# Reshaping a nanobody against a Parabacteroides BACON domain protein

## The starting design

Our starting design was a nanobody of 119 residues, modelled lying across the β-strands of a BACON domain-containing protein from Parabacteroides. Every effect on binding you will hear about comes from a calculation on a computed structure, and none was measured.

The target sequence: MPTVYIGKSQEDYSSGSSSINAPGGNATTTLYAYTKTGTPTSYSWNAEFYGECDRWYTYPSGNRLDVSVYLNSQHYGGYLRITCAMYNGSSLIGTATYYLNVNP

The starting nanobody: QVQLVESGGGLVQAGGSLRLSCAASGSISSENAMGWYRQAPGKQRELVAAITDIGITHYADSVKGRFTISRDNAKNTVYLQMNSLKPGDTAVYYCNLVLWRGSSKYEYWGQGTQVTVSS

The predicted pose of the binder on its target:
């Protein structure tokens, strides 16, 4: 089991990815960052989109990230590469990576 | 350049209500999202609520059912109705705007407005 991970729930420690569908527009999902040991005092989320979309947004709140993606009719989609660095004070516990595939 | 001005903060007793407003001025593209974040002393800034240009909302778990975000697109203004306030809601509340110009994404923050909830 990884020391740190991102998933849709605490039990989702091994997937490392998921897909969402945005036929005709908007898709949303919620992701969570977890540690196997320790309790983070802070979280640093980052996201980058690869492919084609109209617009996307992320909404970090502690260990939680809400994601919103829009595809217009000419966009094929792609994926978001999402990371979360988790800290205990100034000490990095670890950085988790997660891939969110976005399908038309 | 874009500017965000928050208003409506203040001191309120637990169980009370406040309504925050944030007006965006300048060149605001139609593809945007507005929202509210908060930061208590010694804590990391966190999402409170956000709303996209097409009305999709996001809320922190701690405020669901108590807070409502809304927007007036004609005025480029976002509102946060805060009901059933608790001492744990005490923080500086920051307006946030994310807008898209073509393929480029830009982020702007307001100066913050203090909300204090007394027990």

Residues are numbered sequentially along each chain, without an antibody numbering scheme.

At the centre of the site lay the target's Tyr57, met by the binder's Ala33, Thr52, Val98 and Trp100. To one side, the binder's Glu31 and Asp53 formed salt bridges with target Arg55. To the other, the binder's Leu47, Ala50 and His58 rested against target Tyr59. The framework took part too, with Gln44 and Leu47 hydrogen bonding to the target backbone at Tyr43 and Pro60.

A script chose the swaps, all in the binder. Each variant was made from the best design so far, which I'll call the baseline, and compared with it.

## Ala33Phe

Ala33Phe, in CDR1, gave a large predicted loss. The alanine's methyl group had sat against target Tyr57, and with phenylalanine the binder had no reliable placement. Two aromatic rings can pair well, but they need room, and there was probably too little here.

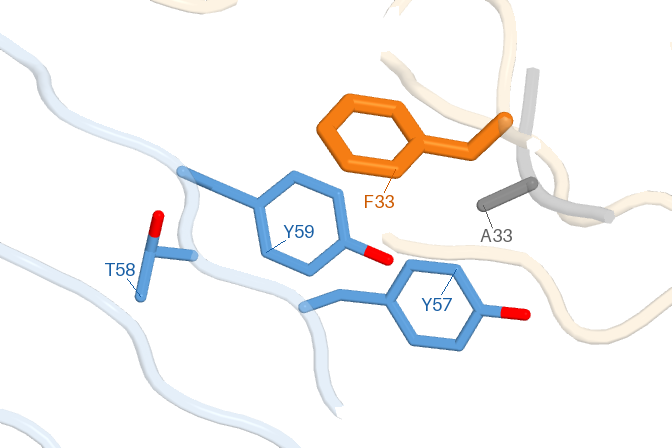
Ala33Phe beside target Tyr57, Thr58 and Tyr59, with the old side chain gray, the new one orange and target residues blue. Each close-up shows one of several predicted models, with close polar atoms joined by dashes; the discussion ignores those that don't recur across predictions.

## Asp53Val

With Asp53Val, in CDR2, the modelled interaction got much weaker. Aspartate had formed a salt bridge with target Arg55, which an uncharged, branched valine cannot do. That is a plausible cause, although the variant's position was too uncertain for us to read its contacts.

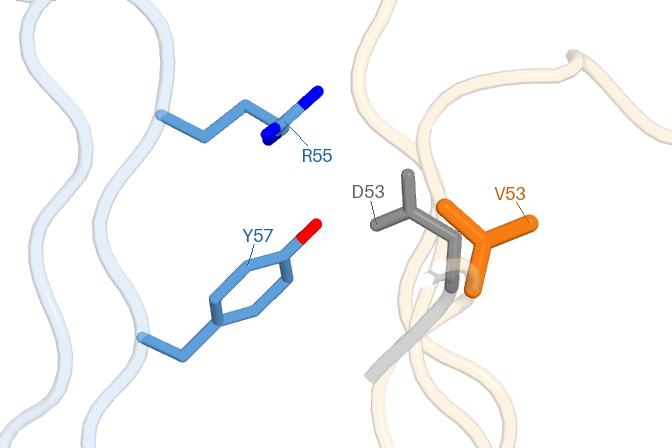
Asp53Val with target Arg55 and Tyr57.

## Ile56Leu

Ile56Leu, also in CDR2, brought a predicted loss. Both side chains touched target Asn26, so the contacts don't explain the difference. Isoleucine branches closer to the backbone and may support the local shape better. We stayed with it.

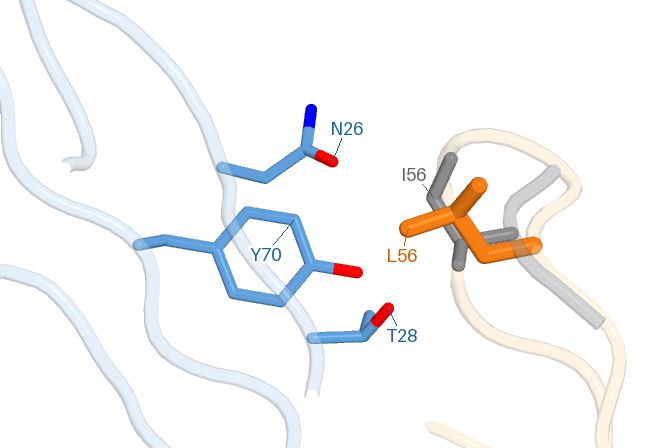
Ile56Leu with target Asn26, Thr28 and Tyr70.

## Ala50Val

Ala50Val weakened the modelled interaction sharply. This CDR2 alanine had lain against the ring of target Tyr59, and the valine variant found no dependable binding position. Valine adds only a pair of methyl groups, which suggests that the fit was already tight.

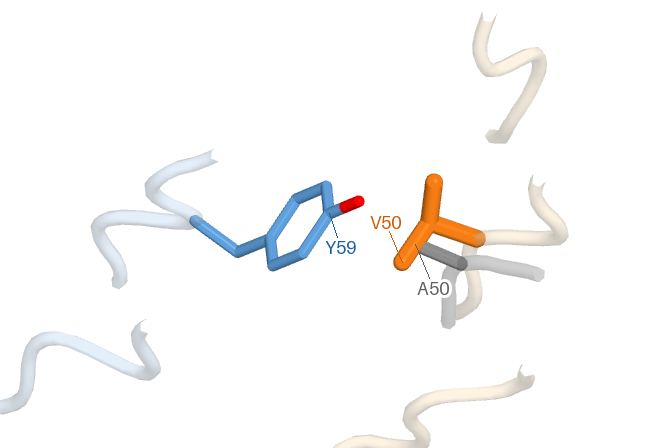
Ala50Val next to target Tyr59.

## Asp53Gln

Asp53Gln produced a large predicted loss. The salt bridge to target Arg55 was no longer possible, and no convincing complex emerged. Glutamine can hydrogen bond, but it is neutral and longer than aspartate, so polarity alone seemed insufficient.

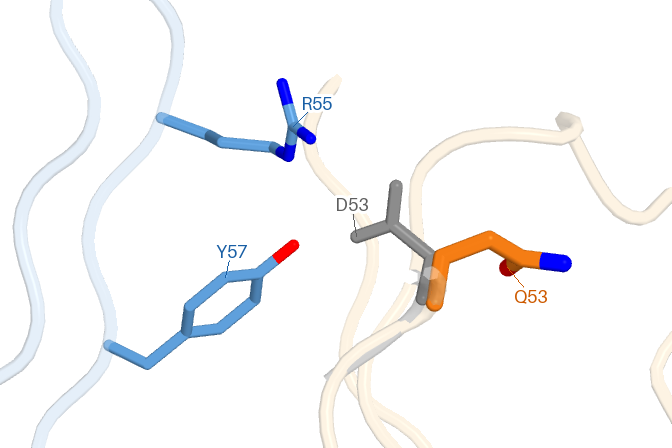
Asp53Gln, laid onto the earlier design's pose, with target Arg55 and Tyr57.

## Asp53Ser

For Asp53Ser, the modelled interaction was again far weaker. Serine offered a small hydroxyl where a carboxylate had met target Arg55, and the binder's placement became uncertain. Since a small side chain fared badly too, crowding was an unlikely common explanation.

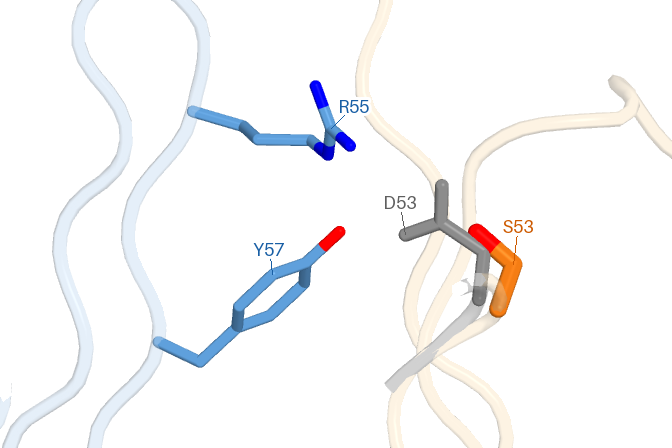
Asp53Ser, laid onto the earlier design's pose, with target Arg55 and Tyr57.

## Val98Phe

Val98Phe, in CDR3, came out as a predicted loss. Valine had pressed against target Tyr57, whereas phenylalanine met target Pro60 instead.

Look at what happened around it. The binder's Gln44 lost its hydrogen bond to the backbone of target Tyr43, and its Leu47 traded a backbone bond with target Pro60 for one with Ser61. Binder Tyr37 and Asp53 gained hydrogen bonds to the target's Pro60 backbone and Tyr57, respectively, and binder Glu31 moved away from the like charge of target Asp54. The larger ring seems to have shifted the fit, at a cost those benefits did not cover.

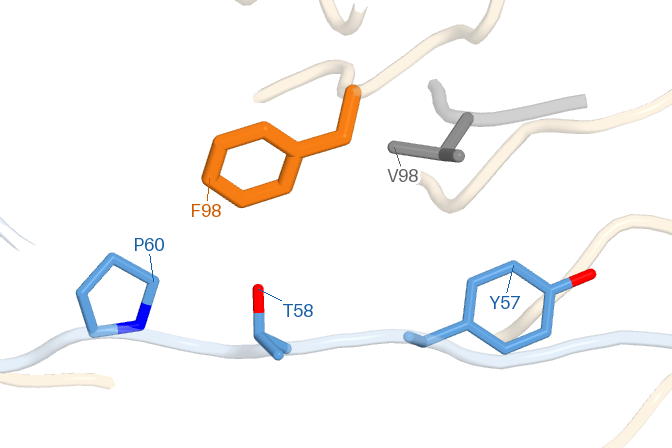
Val98Phe with target Tyr57, Thr58 and Pro60.

## Asp53Asn

A large predicted loss followed Asp53Asn. Here, too, the binder could not be placed with confidence. This is an informative comparison, because asparagine has nearly the shape of aspartate without its charge. Taken with valine, glutamine and serine, it suggests that the negative charge near target Arg55 was what mattered. The baseline was still the starting design.

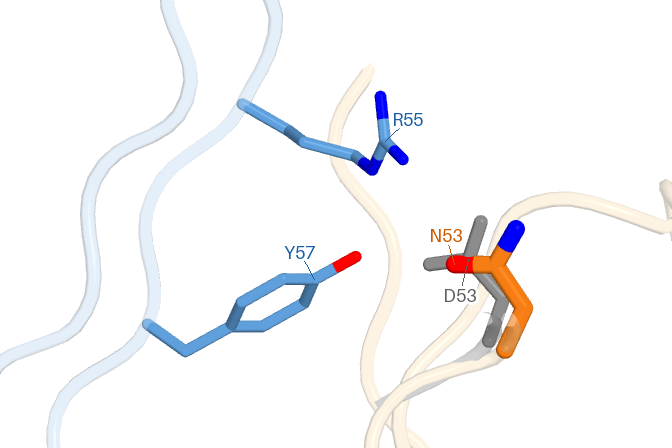
Asp53Asn, laid onto the earlier design's pose, with target Arg55 and Tyr57.

## Tyr59Asp

Tyr59Asp gave a predicted gain. This is the binder's own Tyr59, in CDR2, which had only grazed target Arg64 and Asp66. The aspartate brushed Arg64 alone, while over in CDR3, binder Trp100 gained a hydrogen bond to the backbone of target Trp56.

A negative charge may suit the neighbourhood of an arginine, but no salt bridge appeared at this position, so the direct contacts explain little. We carried Asp59 into the baseline.

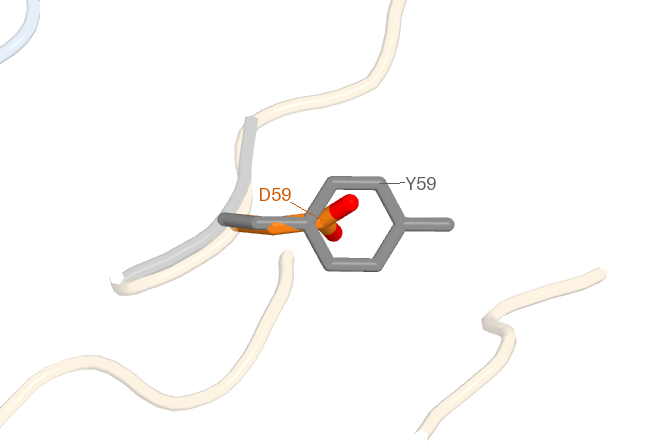
Tyr59Asp in the binder, with no target residue close enough to be drawn.

## Lys105Tyr

Lys105Tyr, in CDR3, made the modelled interaction weaker. Lysine had lain against target Trp56, a reasonable partner for its long chain and positive tip. Tyrosine went to target Tyr57 instead.

Binder Gln44 lost its contact with target Ser42 and its bond to the Tyr43 backbone. Binder Leu47 switched its backbone bond from target Pro60 to Ser61, and binder Asp53 gained a hydrogen bond to target Tyr57. We saw much the same with Val98Phe, so an added ring in CDR3 may again have unsettled the framework contacts. Lysine stayed.

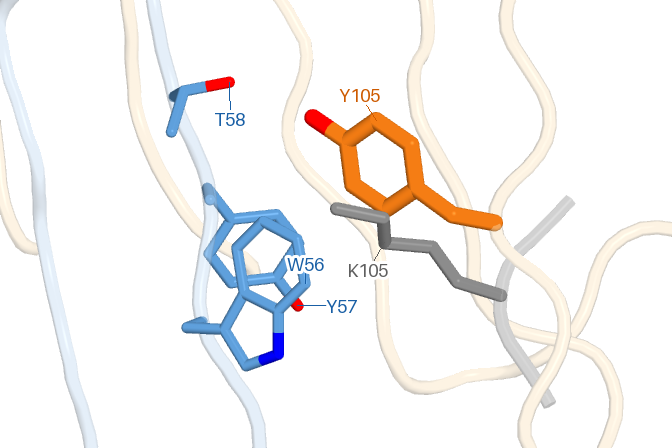
Lys105Tyr with target Trp56, Tyr57 and Thr58.

## Ser103Arg

Ser103Arg left the modelled interaction essentially unchanged. Neither serine nor arginine made a lasting contact with the target from this CDR3 position. Presumably that is why such a change in size and charge mattered so little. The baseline kept serine.

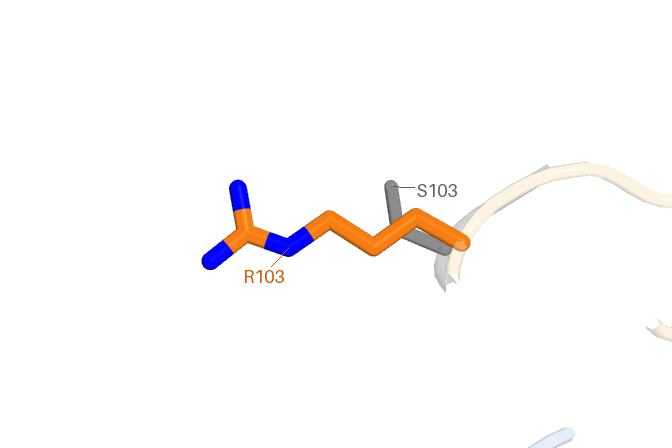
Ser103Arg, with no target residue near enough to be drawn.

## Trp100Asn

Trp100Asn resulted in a predicted loss. The CDR3 tryptophan had spread across target Arg55, Trp56 and Tyr57 and hydrogen bonded to the Trp56 backbone. Asparagine still touched Trp56 and bonded to its backbone, even adding a bond from its own main chain, but it no longer covered Arg55 or Tyr57. Hydrogen bonds apparently could not replace the broad indole surface, and we kept tryptophan.

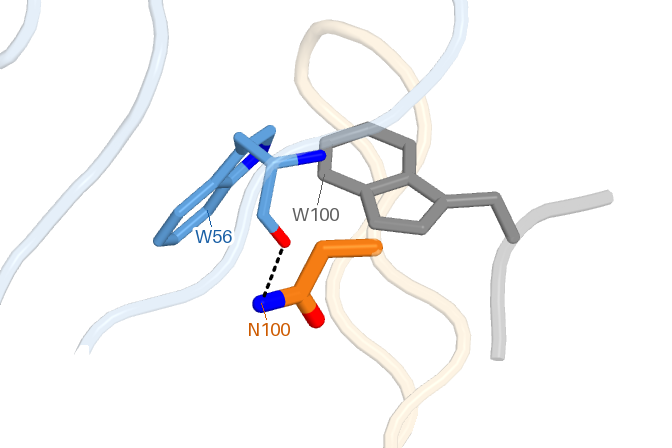
Trp100Asn with target Trp56, the old binder laid onto the new pose.

## Ile54Asn

With Ile54Asn, in CDR2, the modelled interaction got stronger. Isoleucine had rested on target Tyr70, while asparagine only skimmed Tyr70 and Arg55. So the gain came with less direct contact, and the contacts don't account for it. One possibility is that a small polar residue suits this partly exposed loop better than a hydrophobic one. Asn54 joined Asp59 in the baseline.

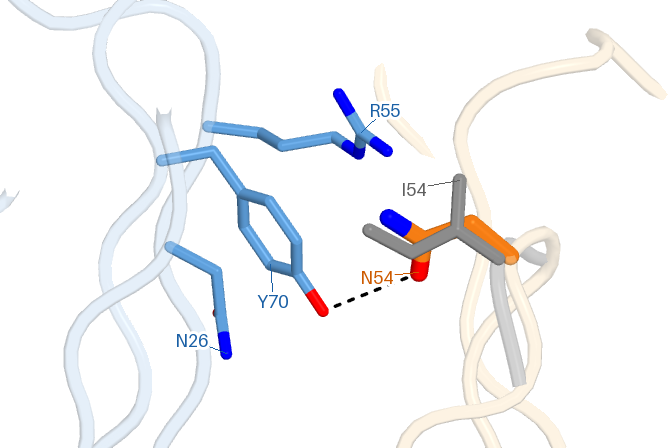
Ile54Asn with target Asn26, Arg55 and Tyr70.

## Ala50Leu

Ala50Leu caused a large predicted loss. Where alanine had fitted against target Tyr59, leucine left the binder without a trustworthy position. Valine and leucine branch at different points yet fared alike, which points to bulk as the likely problem.

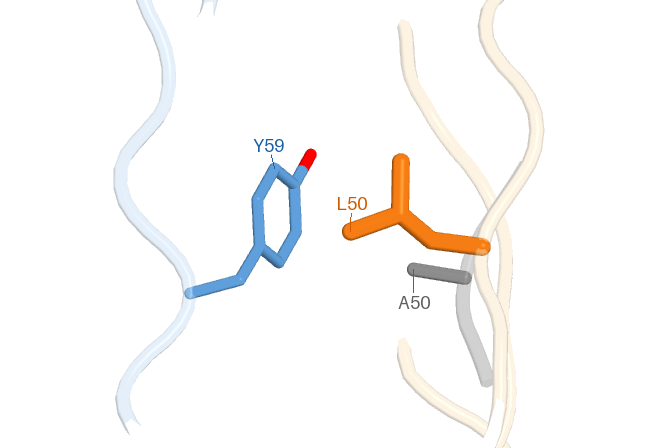
Ala50Leu next to target Tyr59.

## Ala33Val

The modelled interaction got far weaker with Ala33Val. Alanine's close contact with target Tyr57 gave way to a complex too uncertain to interpret. Valine is much smaller than the phenylalanine tried earlier, so even modest growth here appeared to be too much.

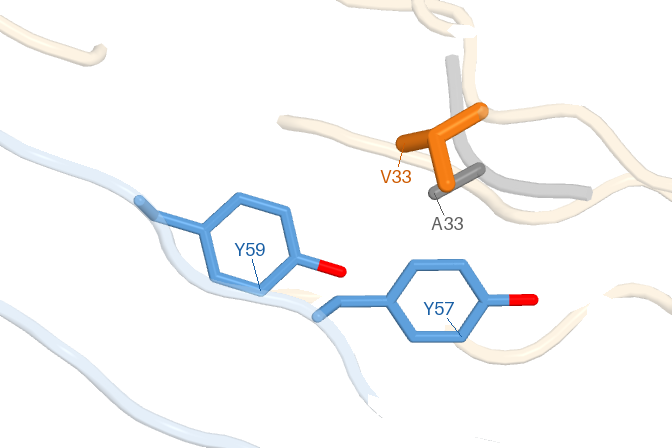
Ala33Val with target Tyr57 and Tyr59.

## Glu31Asp

Glu31Asp, in CDR1, made no real difference to predicted binding. Both acids lay against target Arg55 and formed a salt bridge with it. The shorter aspartate avoided the nearby like charge of target Asp54, but binder Asp53 lost its own bridge to Arg55, and those effects may have cancelled.

Notice that losing that bridge was tolerated here, with position 53 still charged. Its charge may therefore matter more than one exact pairing. Glutamate remained in the baseline.

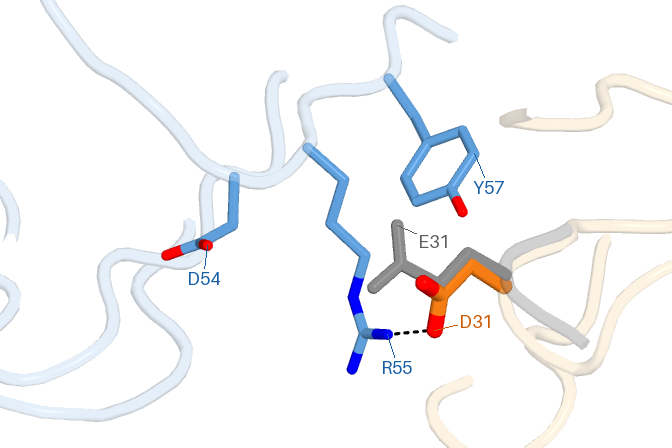
Glu31Asp with target Asp54, Arg55 and Tyr57.

## Asn54Asp

Asn54Asp delivered a predicted gain. Asparagine had made only glancing contact with target Arg55 and Tyr70, whereas aspartate settled against Tyr70 and hydrogen bonded to it. In the framework, binder Glu46 also came into contact with target Ser61.

A carboxylate is a good acceptor for a tyrosine hydroxyl, which could explain the improvement. Both polar residues had now outdone isoleucine here, and the one that bonded to Tyr70 did better. We carried Asp54 forward.

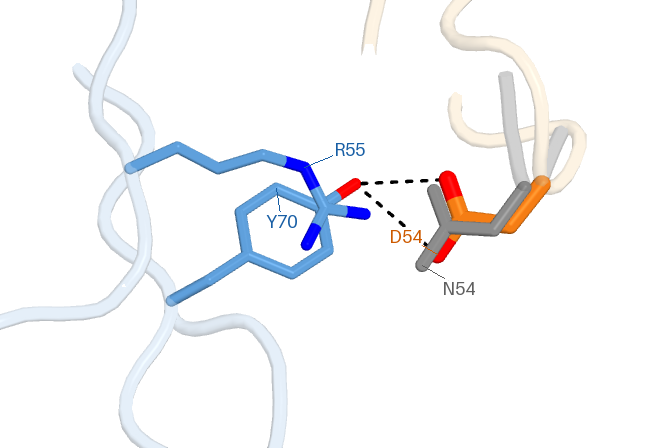
Asn54Asp in the binder, with target Arg55 and Tyr70.

## The resulting design

The best design combined Ile54Asp+Tyr59Asp, having reached Asp54 by way of asparagine. Together, these swaps gave a large predicted gain over the start, with a confidently modelled interface.

Its sequence: QVQLVESGGGLVQAGGSLRLSCAASGSISSENAMGWYRQAPGKQRELVAAITDDGITHDADSVKGRFTISRDNAKNTVYLQMNSLKPGDTAVYYCNLVLWRGSSKYEYWGQGTQVTVSS

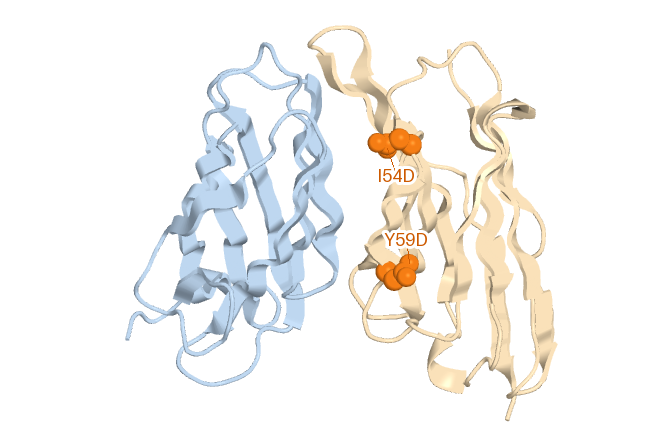
The whole final complex, with the target pale blue, the binder pale orange and the side chains that differ from the start as orange spheres.

## What this target wants from a binder

So what should you take away? The predictions favored a close fit over the target's strand from Arg55 to Pro60. Against target Tyr57 and Tyr59, they favored alanine at binder positions 33 and 50, and a compact valine at 98. The place for a broad ring was binder position 100, where tryptophan covered target Arg55, Trp56 and Tyr57, with binder Lys105 alongside on Trp56.

Around that core, they favored acids: aspartate at binder position 53 and either glutamate or aspartate at 31, facing target Arg55, and aspartate at 54 to bond with target Tyr70. Aspartate also did better than tyrosine at binder position 59, and isoleucine better than leucine at 56, both for less clear reasons. The binder's Gln44, Leu47, His58 and Asp61 held contacts from start to finish, though they were never swapped.

The predictions argued against enlarging either alanine, neutralizing position 53 or giving up the ring at 100. They also disfavored the aromatic swaps at 98 and 105, which added hydrogen bonds but displaced the framework's backbone contacts with the target.